# Side-chain swaps in a minibinder against CTP synthetase

Target, CTP synthetase from Halobacteriaceae (possibly a single domain): MHALVVGGAGTDIADALEAEGVDVTRLEGVVSGDRLEDAGVADADLLVVADSNEATAVPVAHEHNPDIRTVAYTGDGVPEFIKGVLDLTVDPALLDATAVAEELAA

Starting binder, a helical minibinder of 85 residues: SYFEELKAYLENVLVLMKYITEYLIDKIDDLDDLEEAHNFFKNFMDEDVQEYKKYEEYDEDLVDKVEEAYNIFKDKYYERKKELQ

Computed backbone of the complex, before any changes:
């Protein structure tokens, strides 16, 4: 399983996914289509957005890989209209990174 | 660089804006959620796009595409807003 984790707040979820045996590529800053391609989005199983400011990468990832699962794991949440472009939104206050990573890796 | 990051952000928001307009805006049933979407793209146009245009090397074609997408979004937004009122 290959996951892309975008956002500087994604250390905990990225570490938890790696502990589950997931191959994780970590991206910080604004994630262009070129950066997503270089990170292997075309063959990735999972995109995790750990910073709400990086949720704009989700539609771009879908353009490169229509089957990719998209998850927001953000402390500040995402606007309601953004939830429509995501497969799952998880509040870190409700479910810790270990529990979420176990569920995503299953 | 900040310039390249800002350009990438415009490209990402362009994709998001076109996706929202084509697939999701007709599914937004709450006026507050619809206004949140409009405010997001309006602030993007007023702040991020204007900041990008301050660079002499800014991509005019990208800005033209963003402006066109925003005008289409606005038309769908006003149409949807009427439906919900």
């Amino acid at each position: 399983m290959h996951a892309l984790v975008v956002g500087g707040a994604g250390t905990d979820i990225a570490d938890a996914l790696e502990a589950e045996g997931v191959d994780v590529t970590r991206l910080e800053g604004v994630v262009s289509g070129d950066r997503l391609e270089d990170a292997g989005v075309a063959d990735a199983d999972l995109l995790v957005v750990a910073d709400s400011n990086e949720a704009t990468a989700v539609p771009v990832a879908h353009e490169h890989n229509p089957d990719i699962r998209t998850v927001a794991y953000t402390g500040d949440g995402v606007p309601e209209f953004i939830k429509g472009v995501l497969d799952l939104t998880v509040d870190p206050a409700l479910l810790d990174a270990t529990a979420v990573a176990e569920e995503l890796a299953a | 660089s900040y310039f390249e990051e800002l350009k990438a952000y415009l490209e990402n928001v362009l994709v998001l804006m076109k996706y929202i307009t084509e697939y999701l805006i007709d599914k937004i049933d709450d006026l507050d959620d619809l206004e949140e979407a409009h405010n997001f793209f309006k602030n993007f146009m007023d702040e991020d796009v204007q900041e990008y245009k301050k660079y002499e090397e800014y991509d005019e074609d990208l800005v033209d595409k963003v402006e066109e997408a925003y005008n289409i979004f606005k038309d769908k937004y006003y149409e949807r807003k009427k439906e919900l009122q």

The target site combines a loop at Val30 to Ser32, a helical surface including Thr56, Pro59, Val60 and Glu63, and the stretch from Pro79 to Val85. The binder faces it with helices 1 and 2.

All structures and outcomes here are computed predictions, not measurements. Each step is compared with the parent sequence, the best design up to that point.

## 1. A37I

What happens when A37I enlarges a small side chain on binder helix 2?

Result: The swap is predicted to be very harmful and is discarded. Ala37 lies against target Phe81, whereas the Ile37 binder cannot be placed reliably. There is probably too little room for a branched side chain.

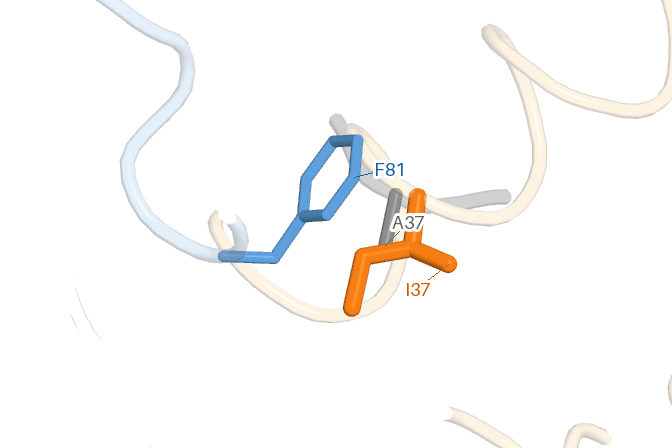
A37I beside target Phe81, with the old side chain gray, the new one orange and the target blue. Throughout, dashed lines are the polar contacts of just the one model drawn; a bond that most other predictions lack is treated as absent in the text.

## 2. L16R

How does L16R, which adds a positive charge to helix 1, fare?

Result: A strongly deleterious effect is predicted, so the parent sequence stays. Leu16 touches target Pro59 and Ile82, but arginine yields no dependable model of the complex. This nonpolar patch likely suits neither its charge nor its length.

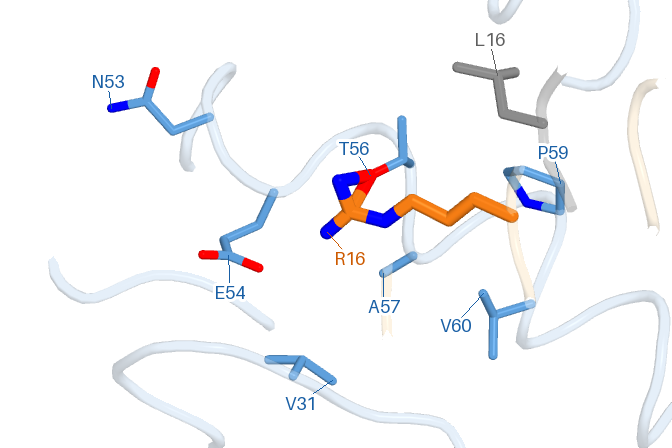
L16R with nearby target residues, including Thr56, Pro59 and Val60.

## 3. E36H

What follows when E36H replaces an acid on helix 2 with histidine?

Result: The change is predicted to be neutral and is not kept. Like glutamate, His36 touches target Pro79 and Phe81. The hydrogen bond to the target's Glu80 backbone disappears, as does binder Phe41's contact with Phe81, at little apparent cost here.

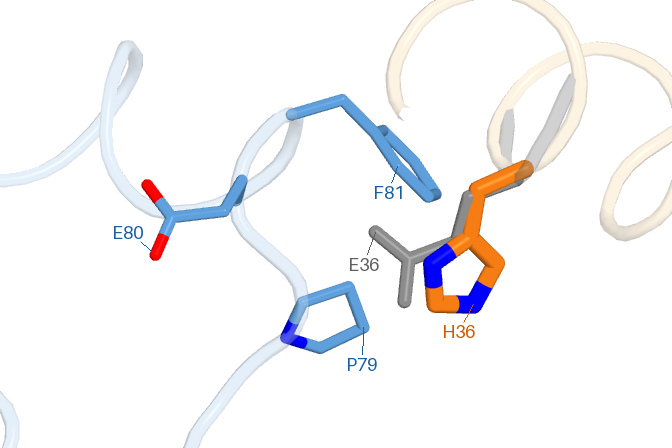
E36H with target Pro79, Glu80 and Phe81.

## 4. E5Y, F40R and F41I

What comes of combining E5Y on helix 1 with F40R and F41I on helix 2?

Result: Together they are predicted to be highly harmful, and none is retained. In the parent sequence, Glu5 meets target Val30, while Phe40 and Phe41 meet target Phe81. The variant has no trustworthy bound arrangement. Lost aromatic packing is a plausible cause, though no single swap can be blamed.

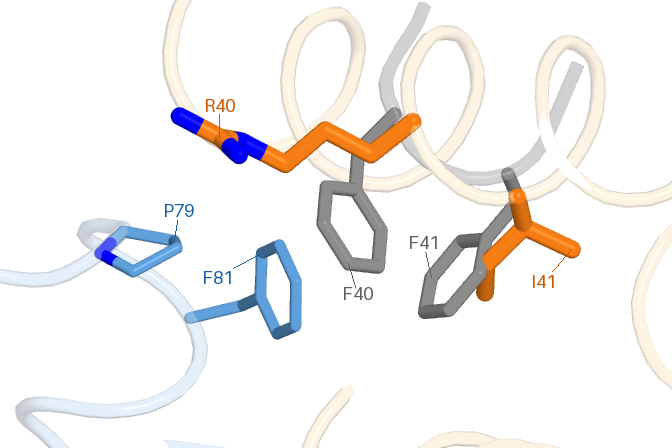
F40R and F41I with target Pro79 and Phe81.

## 5. V15Y

How does the design respond to V15Y, an aromatic swap on helix 1?

Result: Tyrosine is predicted to be harmful, so valine stays. Val15 rests on target Pro59, Val60 and Glu63. Tyr15 keeps Val60 and Glu63 but loses Pro59, suggesting that a larger side chain sits less snugly here.

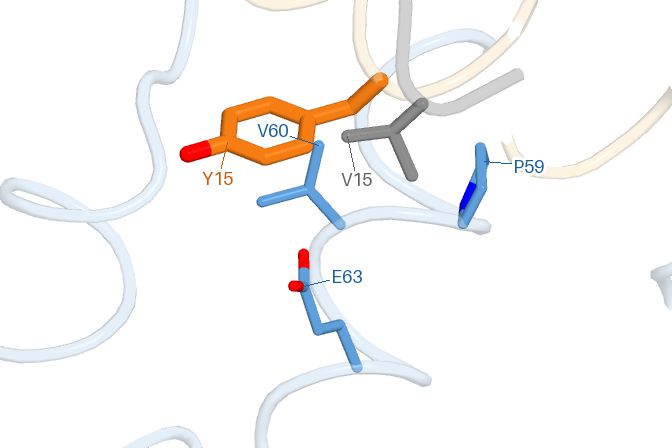
V15Y with target Pro59, Val60 and Glu63.

## 6. V15R

What about V15R, a long, charged side chain at the same position?

Result: This swap is predicted to be deleterious and is dropped. Valine's contacts with target Pro59, Val60 and Glu63 give way to an uncertain placement of the binder. Arginine could in principle pair with Glu63, but compact shape seems to matter more.

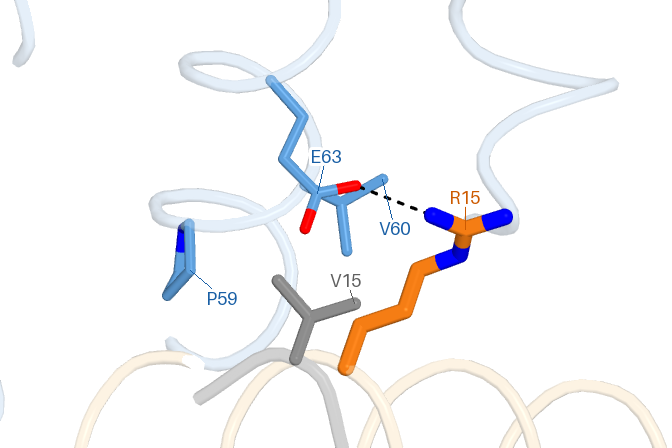
V15R with target Pro59, Val60 and Glu63.

## 7. A8W, L16W and E36N

What do A8W and L16W on helix 1 do alongside E36N on helix 2?

Result: The set is predicted to be severely deleterious, leaving the parent sequence in place. There, Ala8 touches target Ser32, Leu16 meets Pro59 and Ile82, and Glu36 hydrogen-bonds to the Glu80 backbone. No convincing complex emerges after the swaps. The tryptophans may crowd the interface, but the individual effects cannot be separated.

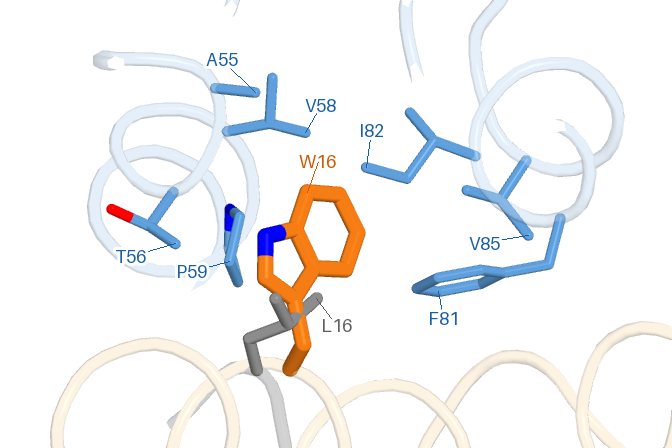
L16W amid target residues including Thr56, Pro59, Phe81 and Ile82.

## 8. D33V

What is the effect of D33V, which trades an acid on helix 2 for a nonpolar group?

Result: It is predicted to be strongly beneficial and enters the parent sequence. Asp33 touches only target Glu80, while Val33 also reaches Phe81. Binder Glu36 gains packing against Glu80 and a hydrogen bond to the Phe81 backbone. Valine probably both relieves repulsion between acids and covers more of the ring.

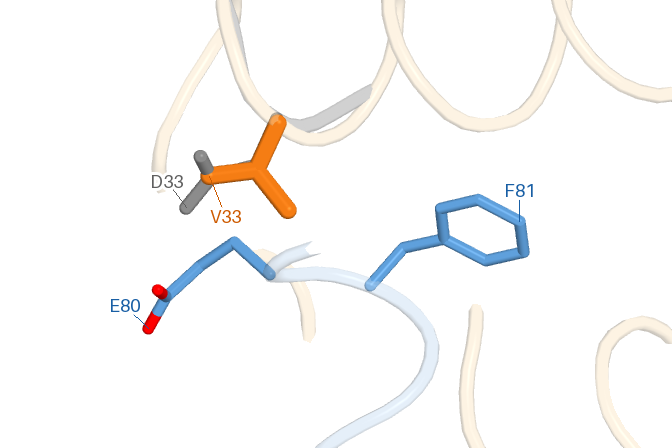
D33V with target Glu80 and Phe81.

## 9. F40W

How does F40W, a larger aromatic ring on helix 2, perform?

Result: Tryptophan is predicted to be helpful and is carried forward. Phe40 contacts target Phe81, and Trp40 keeps that contact while extending to Thr56. Its broader ring appears to bridge these parts of the site.

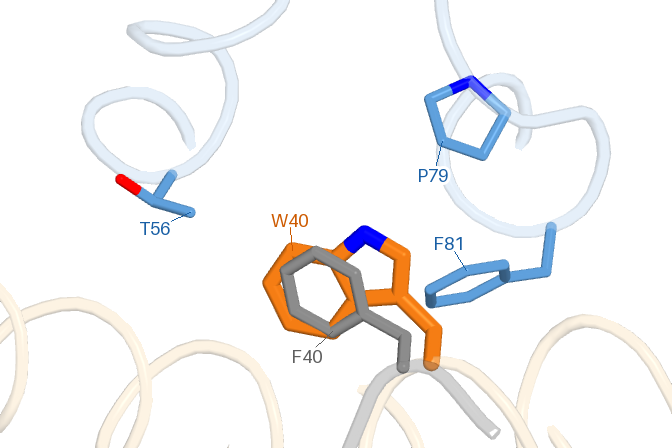
F40W with target Thr56, Pro79 and Phe81.

## 10. W40M

What if W40M puts a flexible side chain there?

Result: The prediction is a very harmful change, so Trp40 remains. Met40 still touches target Phe81 but misses Thr56, and a regained contact between binder Leu16 and target Ile82 does not compensate. The position seems to need a broad, flat surface as well as hydrophobicity.

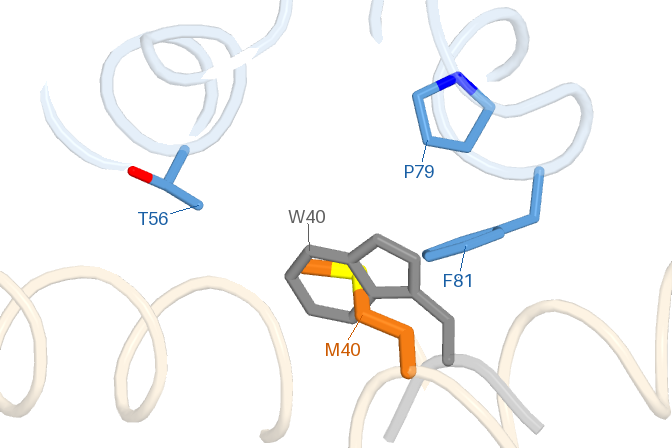
W40M with target Thr56, Pro79 and Phe81.

## 11. E36F

Where does E36F, from acid to aromatic on helix 2, lead?

Result: The swap is predicted to be highly deleterious and is rejected. Glu36 now lies against target Pro79, Glu80 and Phe81, hydrogen-bonding to the backbone at Glu80 and Phe81. Phe36 retains only the packing with Pro79 and Phe81. Its ring cannot replace those polar links, which likely explains the loss.

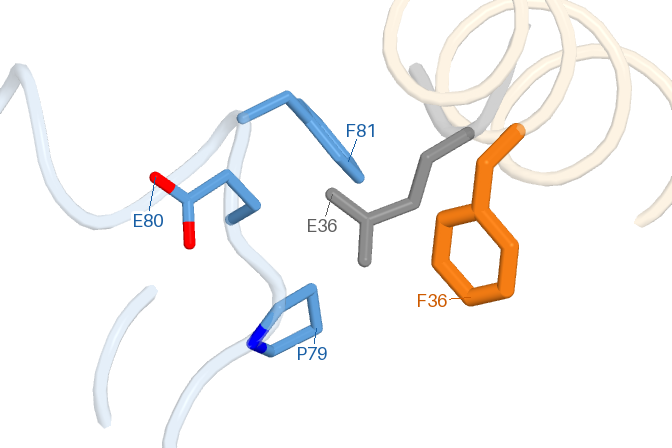
E36F with target Pro79, Glu80 and Phe81.

## 12. E5D, Y19E and L24K

What happens with E5D, Y19E and L24K together along helix 1?

Result: The combination is predicted to be beneficial, and all three join the parent sequence. Asp5 settles against target Val30, which Glu5 only grazes. Glu19 keeps tyrosine's contact with target Val85. Lys24 preserves leucine's contacts with target Gly84 and Val85 and adds a hydrogen bond to the Gly84 backbone. That bond may contribute, but this step isolates no single swap.

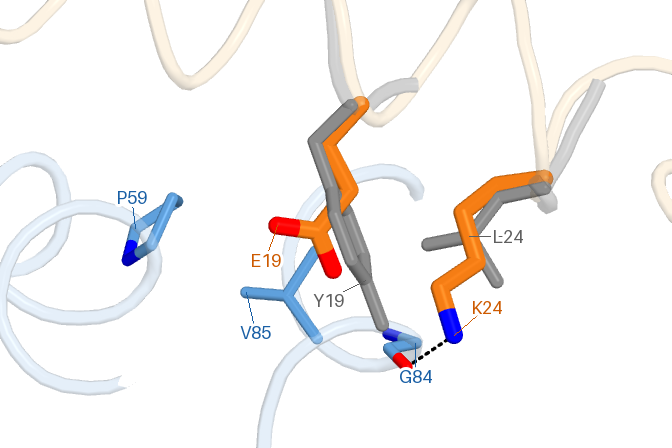
L24K and Y19E with target Pro59, Gly84 and Val85.

## 13. E36V

How does E36V, a short, branched replacement on helix 2, turn out?

Result: Valine is predicted to be very harmful, so Glu36 stays. Val36 touches only target Phe81, giving up Pro79, Glu80 and the backbone hydrogen bonds, and binder Trp40 loses target Thr56. Reach and polarity both appear useful. Histidine offers some of each, which may explain step 3, although that parent sequence also lacks the bond to Phe81.

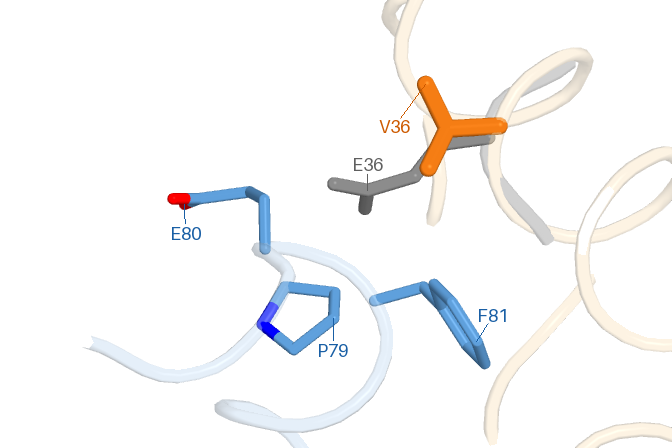
E36V with target Pro79, Glu80 and Phe81.

## 14. L16M

What does L16M, a conservative swap on helix 1, do?

Result: A harmful effect is predicted, and leucine is retained. Leu16 at this stage touches target Pro59, while Met16 also reaches Thr56 and Ile82. However, binder Lys24 loses target Val85 and binder Trp40 loses Thr56. The longer chain may gain its contacts by disturbing others.

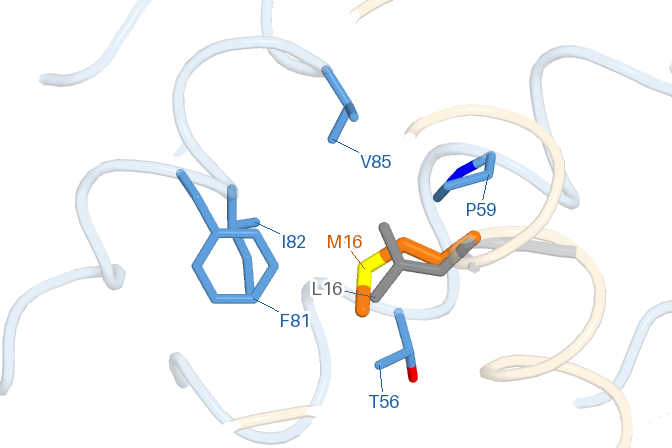
L16M with target Thr56, Pro59, Phe81, Ile82 and Val85.

## 15. L10V, E68K and N71D

What follows from L10V on helix 1 plus E68K and N71D on helix 3?

Result: These swaps are predicted to be harmless but bring no clear gain, and they are not adopted. None of the positions holds a consistent contact with the target before or after, which probably accounts for the tolerance.

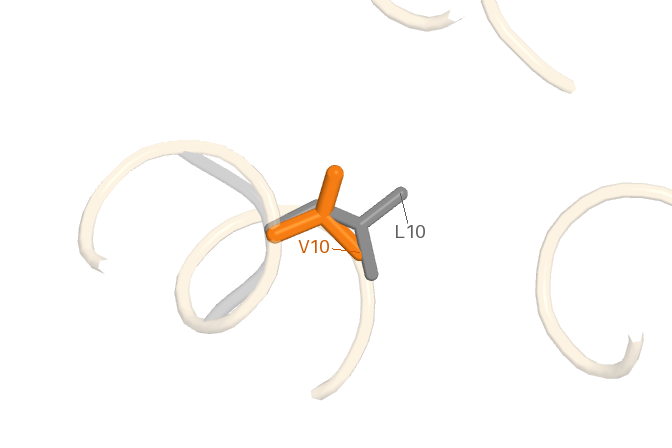
L10V, with no target residue near enough to be drawn.

## 16. L16Y

How does L16Y, which places a phenol ring on helix 1, fare?

Result: It is predicted to be strongly deleterious and is set aside. Leu16 sits against target Pro59, whereas the Tyr16 binder finds no well-defined position. Alongside the arginine and methionine results, this suggests a space closely matched to leucine.

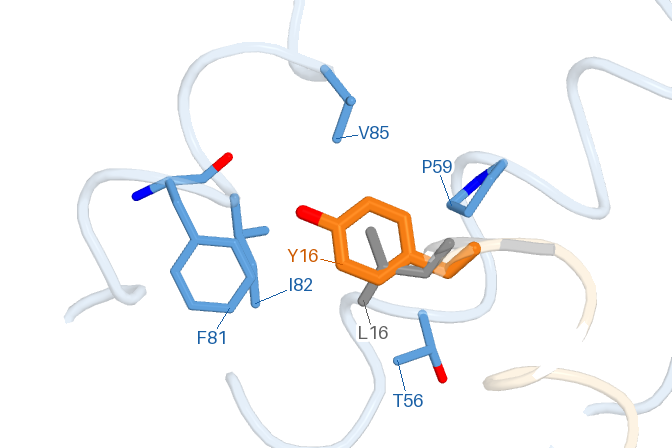
L16Y with target Thr56, Pro59, Phe81, Ile82 and Val85.

## 17. Y70L

What happens when Y70L removes a ring from helix 3?

Result: The effect is predicted to be neutral, and the parent sequence stands. Neither Tyr70 nor Leu70 makes lasting contact with the target. Binder Tyr9 picks up a contact with target Thr56, without evident benefit.

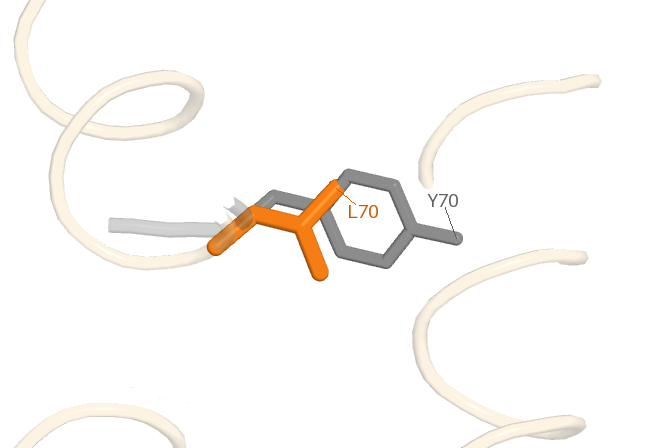
Y70L, with no target residue near enough to be drawn.

## What this target wants from a binder

The best design overall comes from step 12: SYFEDLKAYLENVLVLMKEITEYKIDKIDDLDVLEEAHNWFKNFMDEDVQEYKKYEEYDEDLVDKVEEAYNIFKDKYYERKKELQ

It carries E5D, Y19E, L24K, D33V and F40W. Its interface is modelled with confidence, and it is predicted to bind far better than the starting binder.

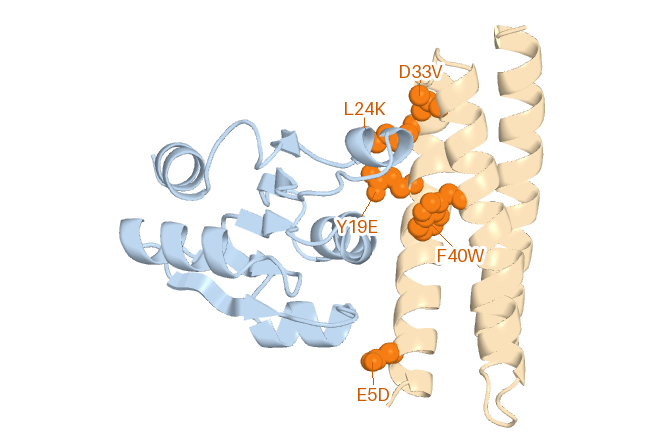
The final complex, with the target pale blue, the binder pale orange and side chains that differ from the start as orange spheres.

The predictions favor surrounding target Phe81 with nonpolar binder residues: Ile20, Val33, a small Ala37, Phe41 and a broad Trp40 that also reaches target Thr56. Beside them, binder position 36 does well with glutamate, whose long, polar side chain hydrogen-bonds to the target backbone at Glu80 and Phe81.

On helix 1, they favor compact Val15 and Leu16 against target Pro59. Binder Asn12 hydrogen-bonds to the target's Val31 backbone, though no swap tests its importance. Asp5, Glu19 and Lys24 are supported only as a group.

The predictions argue against bulk at binder positions 15 and 37, longer or aromatic side chains at 16, aspartate at 33, nonpolar replacements at 36 and loss of the ring at 40. The swaps tried outside the interface make little predicted difference.